Mutating a minibinder against a Bacteroides acidifaciens DUF3826 protein

The target is a DUF3826 domain-containing protein from Bacteroides acidifaciens, possibly just one of its domains.

Target sequence: MKGLRRVLTEEQIEQILDKYTVGKVAFTLKGYQAIVPNMTEEETAFVLEQLKLAREQAIDYKNMKQISAVFEIYKTKCEQYFNEHGRNWRQMFKDYVNKRNAEKKAQGKKK

Starting minibinder: SFLSGLSREERRKVAEEMAEEIAIDMAEEISEELGLKSEEELKENAPWFLFVFKDDLIDVILDNN

All structures and binding changes here are computational predictions, and none was confirmed by measurement.

The first step mutates binder Trp48 to Glu and Val60 to Gln, which is predicted to compromise affinity. Trp48, on the binder's second helix, lies against target Lys24, Phe27 and Phe71. Glu keeps its hydrogen bond to target Thr28 and adds a salt bridge to target Arg55, but gives up that packing. Gln60 trades contact with target Phe93 for a hydrogen bond to target Asn98. The new polar bonds probably cannot repay the lost nonpolar contact, and the starting design remains the incumbent, the best so far.

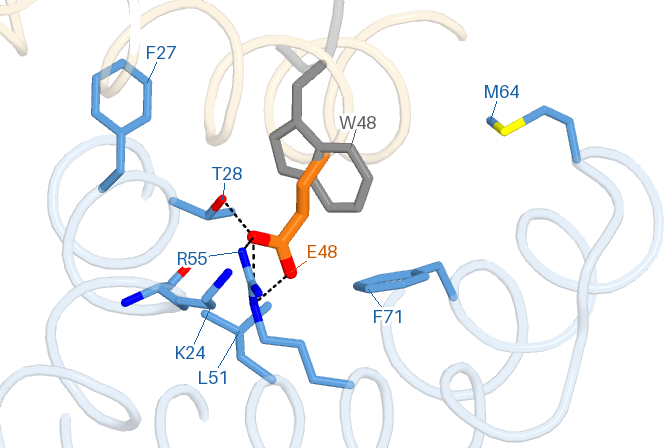
Trp48 to Glu near target Lys24, Phe27, Thr28, Arg55 and Phe71, with the old side chain gray, the new one orange and target residues blue. Each close-up shows one of several predicted models, with close polar atoms joined by dashes; a bond that most other predictions lack is treated as absent in the text.

For the Asp25 to Gln variant, the modelled interface binds about as well as before. This first-helix position still rests on target Lys104 and gains a hydrogen bond to target Arg100. Such a bond may be worth little when water can satisfy the same groups. Asp25 stays.

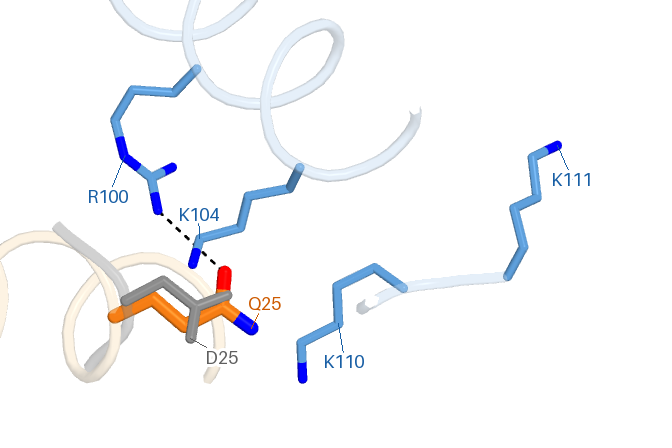
Asp25 to Gln, with target Arg100, Lys104, Lys110 and Lys111.

With Glu29 to Tyr and Asp56 to Gln, the predicted grip on the target loosens. Tyr29, on the first helix, packs on target Arg100 where Glu formed a salt bridge. On the second helix, Gln56 turns an unfavorable approach to target Glu79 into a hydrogen bond, but loses the salt bridge to target Lys75 and the hydrogen bond to target Trp89. Either acid, or both, may be missed despite new salt bridges elsewhere, and both are retained.

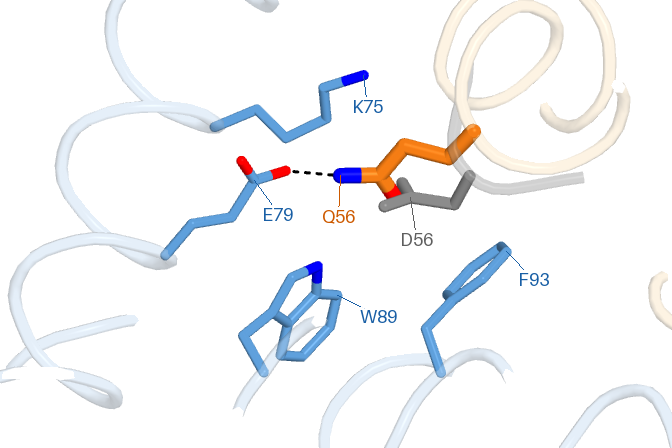
Asp56 to Gln, with target Lys75, Glu79, Trp89 and Phe93.

Phe51 to Met is computed to give tighter binding. Both side chains pack on target Ser68, so the visible gains lie elsewhere: binder Trp48 now also reaches target Met64 and Ile67, and binder Asp59 pairs with target Arg90. A flexible chain in place of a rigid ring may let the second helix settle more closely. The Met51 design becomes the incumbent.

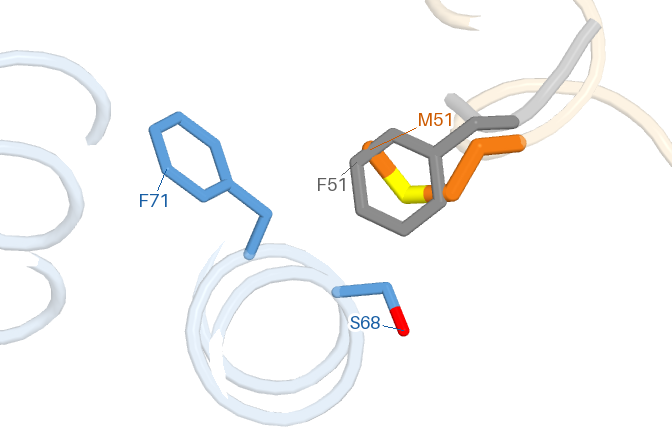
Phe51 to Met, with target Ser68 and Phe71.

Against this incumbent, the combination of Leu34 to Met, Asp56 to Pro and Leu57 to Ala likely loses on binding, by a wide margin. Met34 keeps its contacts with target Phe27 and Lys30, and Ala57 still touches target Phe93, though with a smaller side chain. Pro56 abandons target Lys75 and Trp89. Proline also lacks the backbone hydrogen that a helix needs, making it the leading suspect. None of the three is adopted from this step.

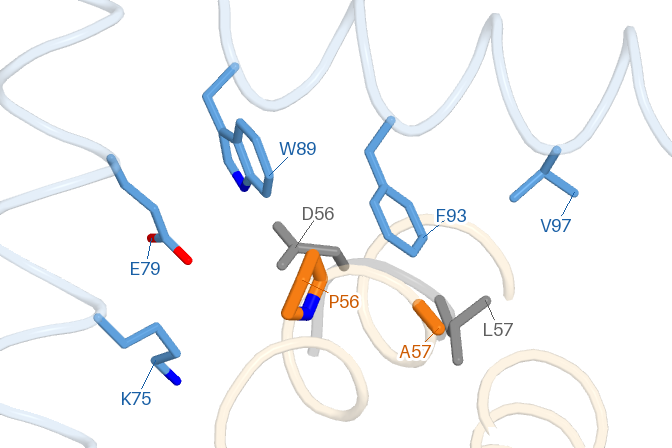
Asp56 to Pro and Leu57 to Ala, with target Lys75, Glu79, Trp89, Phe93 and Val97.

The binder bearing Glu33 to Trp and Phe53 to Tyr is predicted to engage the target far less tightly. Trp33 replaces a salt bridge to target Lys30 with packing on that residue and target Ala34. Phe53 sits in a largely nonpolar pocket formed by target Tyr32, Ile35, Lys75, Trp89 and Phe93. Tyr loses touch with the first two, and binder Asp56 loses its hydrogen bond to target Trp89. The pocket may have no room for a hydroxyl, although the mutations are not separated here. Both are dropped.

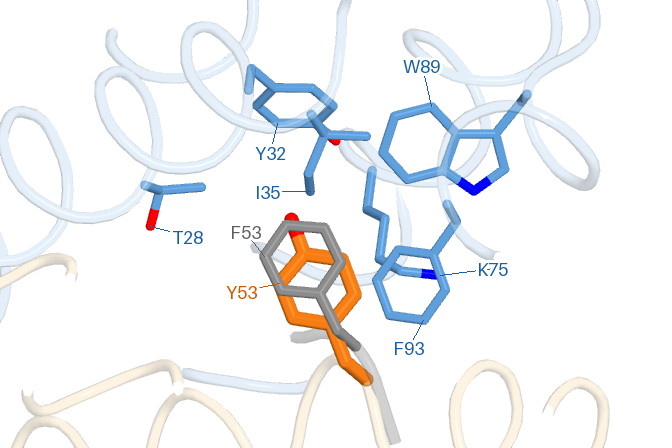
Phe53 to Tyr, with target Thr28, Tyr32, Ile35, Lys75, Trp89 and Phe93.

Mutating Ser31 to Asn and Phe49 to Leu boosts predicted affinity. Position 31 only grazes target Phe27 before and after, while Leu49 packs on that ring as Phe did. The first helix rearranges its contacts, losing some while binder Ile22 gains target Tyr96 and binder Asp25 pairs with target Arg100. The smaller Leu may ease the fit, but the contacts offer no clear explanation. Both mutations enter the incumbent.

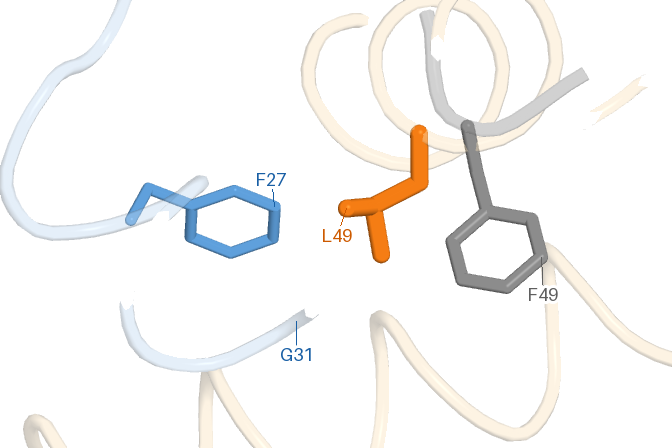
Phe49 to Leu, with target Phe27 and Gly31.

For the variant with Met26 to Leu, Leu34 to Met and Val60 to Ala, the modelled interface binds better. Leu26 keeps target Tyr96 and releases target Ile35, which binder Phe53 picks up. Met34, at the end of the first helix, extends its packing to target Ala26. Ala60 stays against target Phe93 and Lys94 but no longer reaches target Val97, and binder Glu21 gains a salt bridge to target Lys104. Reshaping these nonpolar side chains plausibly improves the fit, with no way to credit just one. All three are carried forward, including Met34, which evidently can succeed in different company.

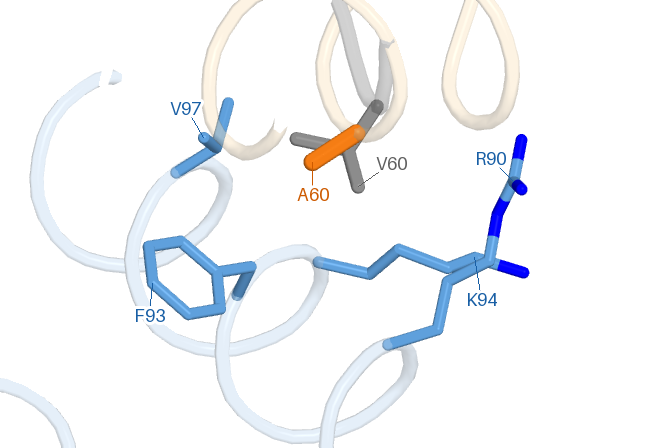
Val60 to Ala, with target Arg90, Phe93, Lys94 and Val97.

The predicted grip of the Val52 to Leu and Asp59 to Arg variant neither tightens nor loosens. Leu52 preserves a backbone hydrogen bond to target Lys75 and adds packing on target Phe71, Glu72 and Lys75. Arg59 forms a salt bridge to target Glu79, but brings a positive charge beside target Arg90. Gains and costs may cancel, or each may be small. The incumbent stands.

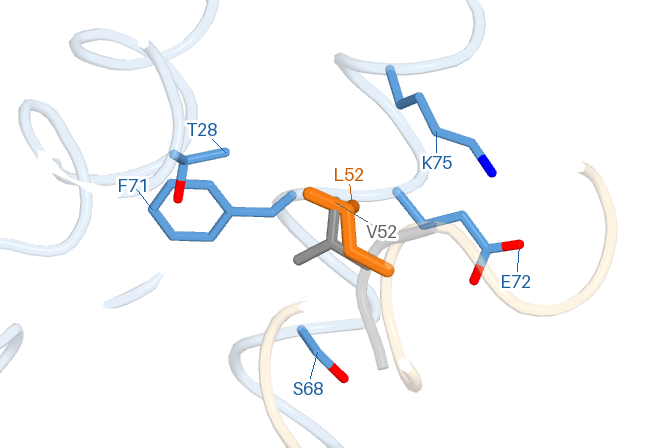
Val52 to Leu, with target Thr28, Ser68, Phe71, Glu72 and Lys75.

Leu26 to Tyr together with Glu41 to Thr yields weaker computed binding. Thr41 gives up only a faint contact with target Val22. Tyr26 keeps target Tyr96, packs on target Gly31 and Ile35, and hydrogen bonds to the backbone of that glycine. Yet binder Glu21 and Ile22 lose target Lys104 and Tyr96, respectively, suggesting that the bulky ring displaces the first helix. Neither mutation is kept.

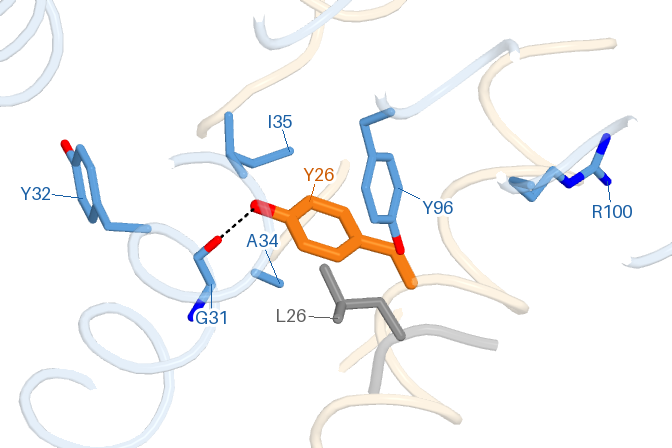
Leu26 to Tyr, with target Gly31, Tyr32, Ala34, Ile35, Tyr96 and Arg100.

Against the incumbent, Arg12 to Gln, Glu44 to Asp and Asp59 to Arg together likely tie on binding. Position 12 has no lasting target contact, and position 44 only brushes the surface. Arg59 again packs on target Arg90 despite the like charge, this time without a salt bridge. The site appears tolerant of either charge, and the incumbent is unchanged.

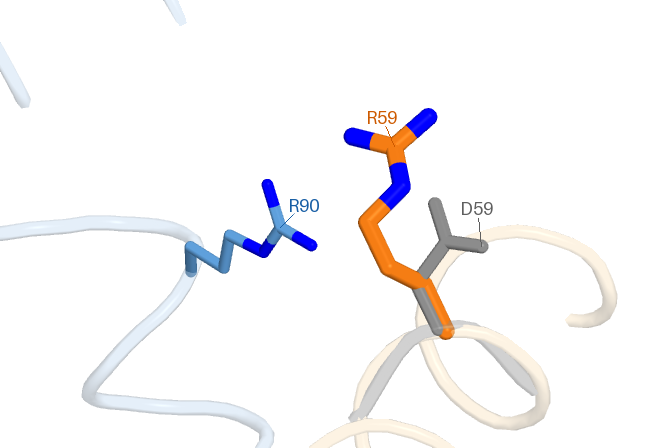
Asp59 to Arg, with target Arg90.

The binder bearing Glu44 to Asp alone is expected to engage the target about as tightly as the incumbent. Glu skims target Val22 and Lys24, and the shorter Asp skims only the lysine. With the charge preserved and so little contact at stake, there is probably little to gain or lose. Glu44 remains.

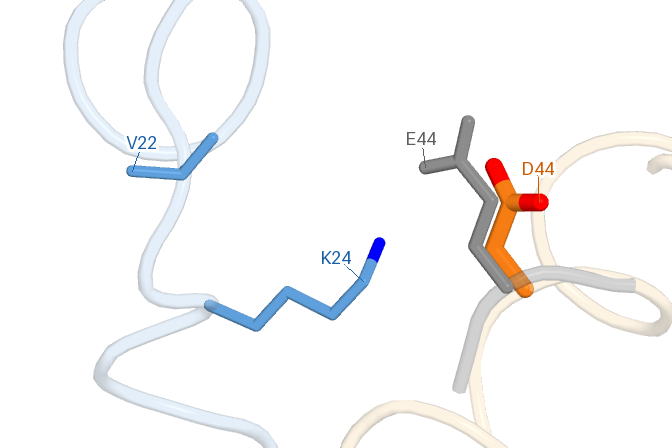
Glu44 to Asp, with target Val22 and Lys24.

The Ile24 to Thr and Asp25 to Glu mutations leave predicted affinity essentially intact. Position 24 does not steadily touch the target. The longer Glu25 makes a salt bridge to target Lys104, where Asp now barely reaches. That lysine already pairs with binder Glu21 in the incumbent, so another partner may add little. The pair is not adopted.

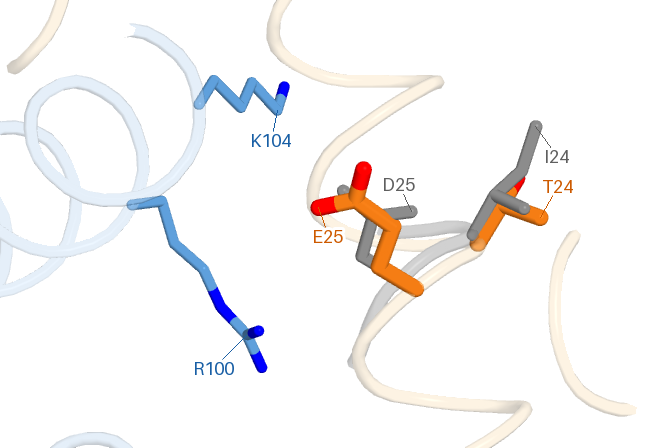
Ile24 to Thr and Asp25 to Glu, with target Arg100 and Lys104.

For the Glu44 to Gln and Phe53 to Asp variant, the modelled interface binds far worse. Gln44 loses only marginal contacts. Asp53 keeps target Phe93 but leaves target Tyr32, Ile35 and Lys75. Replacing a ring with a short, charged group both underfills the pocket and puts a water-loving side chain in nonpolar surroundings, which probably explains most of the loss. The variant is discarded.

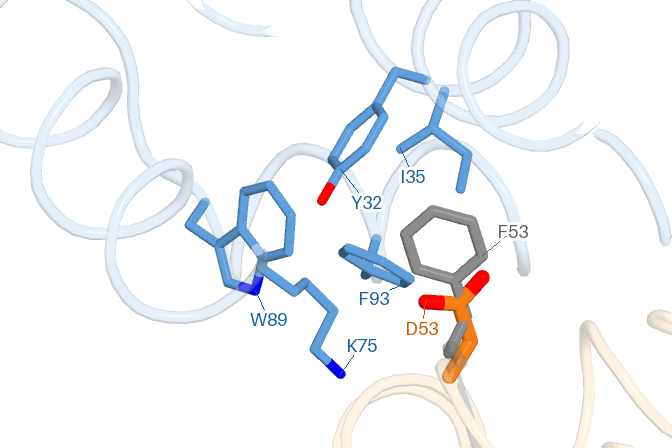
Phe53 to Asp, with target Tyr32, Ile35, Lys75, Trp89 and Phe93.

With Val52 to Leu on its own, the computed grip holds about steady. Leu again adds packing on target Phe71 and Lys75, while binder Leu26 slips from target Tyr96 and binder Phe53 from target Ile35. Extra contact at one site seems to be offset at others, so Val52 stays.

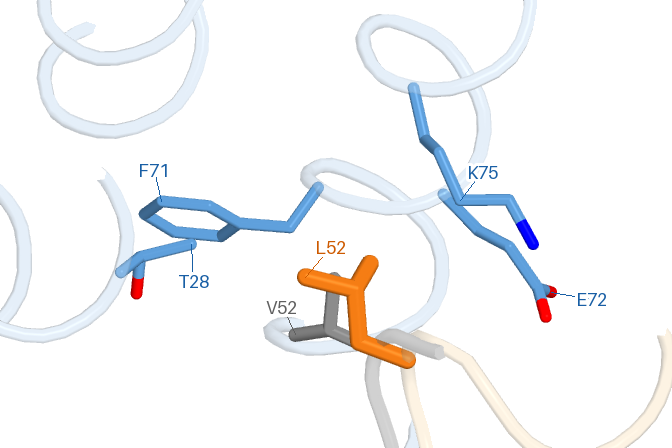
Val52 to Leu, with target Thr28, Phe71, Glu72 and Lys75.

Glu41 to Ala gives essentially unaltered computed binding. It removes a glancing contact with target Val22 near the start of the binder's second helix. Since this acid appears dispensable, the earlier loss with Tyr26 and Thr41 more plausibly came from the tyrosine. The incumbent keeps Glu41.

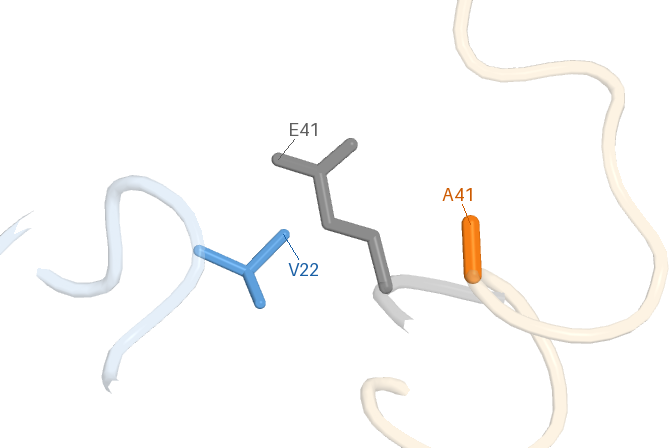
Glu41 to Ala, with target Val22.

Against the incumbent, Glu29 to Met, Phe53 to Pro and Asp59 to Gly together likely lose heavily on binding. The variant cannot be placed reliably on the target, so its contacts are unknown. It removes the acid that pairs with target Arg100, the pocket-filling ring and the side chain resting on target Arg90. Proline and glycine may also destabilize the second helix. All three are rejected.

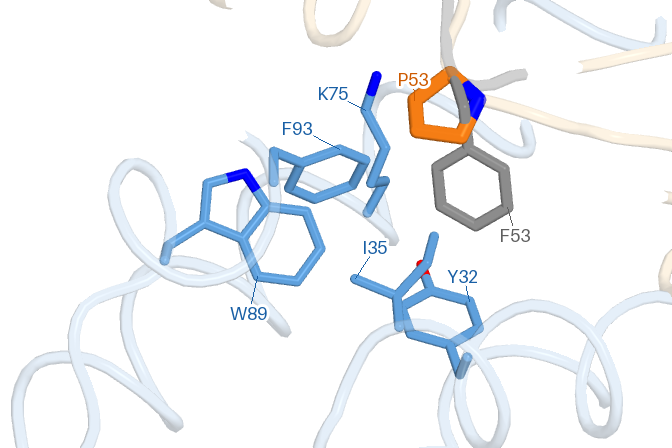
Phe53 to Pro, with the variant laid onto the earlier design's pose beside target Tyr32, Ile35, Lys75, Trp89 and Phe93.

The binder bearing Glu21 to Gln and Ile30 to Arg is predicted to engage the target less tightly. Gln21 forfeits the salt bridge to target Lys104. Arg30 still packs on target Phe27 and Lys30 and reaches target Ala34, but places a positive charge near that lysine, which loses its pairing with binder Glu33. Both mutations make the first helix more positive opposite a basic surface, a plausible cause. The incumbent stands.

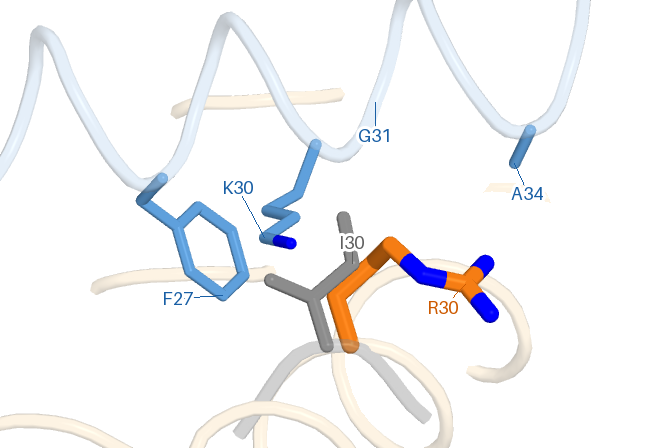
Ile30 to Arg, with target Phe27, Lys30, Gly31 and Ala34.

The Glu33 to Val mutation spares predicted affinity, even though it removes both the packing and the salt bridge with target Lys30. That pairing therefore seems to contribute little, which shifts suspicion in the earlier Trp33 and Tyr53 variant further toward the tyrosine. Val33 is not taken up.

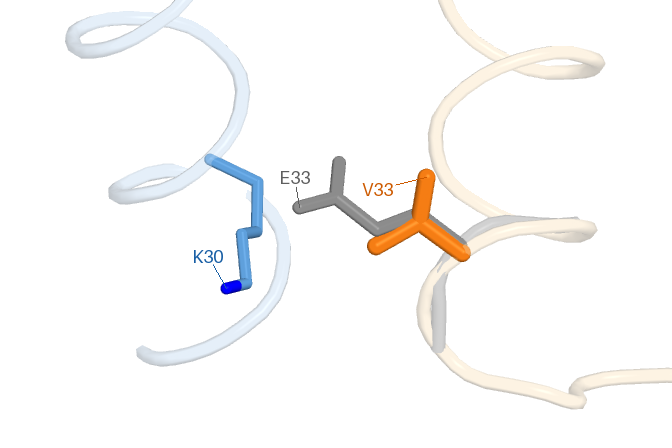
Glu33 to Val, with target Lys30.

The best design overall is the incumbent from the eighth step, carrying Leu26, Asn31, Met34, Leu49, Met51 and Ala60. It is predicted to bind far better than the start, with a confidently modelled interface.

Final minibinder: SFLSGLSREERRKVAEEMAEEIAIDLAEEINEEMGLKSEEELKENAPWLLMVFKDDLIDAILDNN

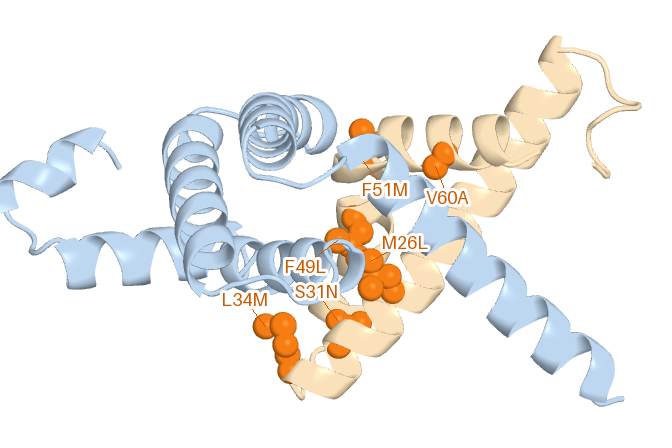
The final complex, with the target pale blue, the binder pale orange and the side chains that differ from the start as orange spheres.

The predictions favor two aromatic anchors on the binder's second helix: Trp48 against target Lys24, Phe27 and Phe71, and Phe53 among target Tyr32, Ile35, Lys75 and Phe93. Every variant replacing either fares worse, though each also carries other mutations. Around them, the models prefer nonpolar side chains of moderate or small size: binder Ile30, Met34 and Leu49 at target Phe27, Leu26 at target Tyr96, Leu57 and Ala60 at target Phe93, and a flexible Met at binder position 51, the only gain traced to a single mutation.

Among the charges, the predictions support keeping binder Asp56 at target Lys75 and Trp89 and, more tentatively, binder Glu21 and Glu29 opposite target Lys104 and Arg100. Binder positions 25, 33, 41, 44, 52 and 59 tolerate some substitutions without a predicted gain. The models argue against polar groups at the anchors, proline within the second helix, a bulky ring at binder position 26 and added positive charge on the first helix's binding face. Throughout, they seem to reward overall fit more than an extra hydrogen bond or salt bridge.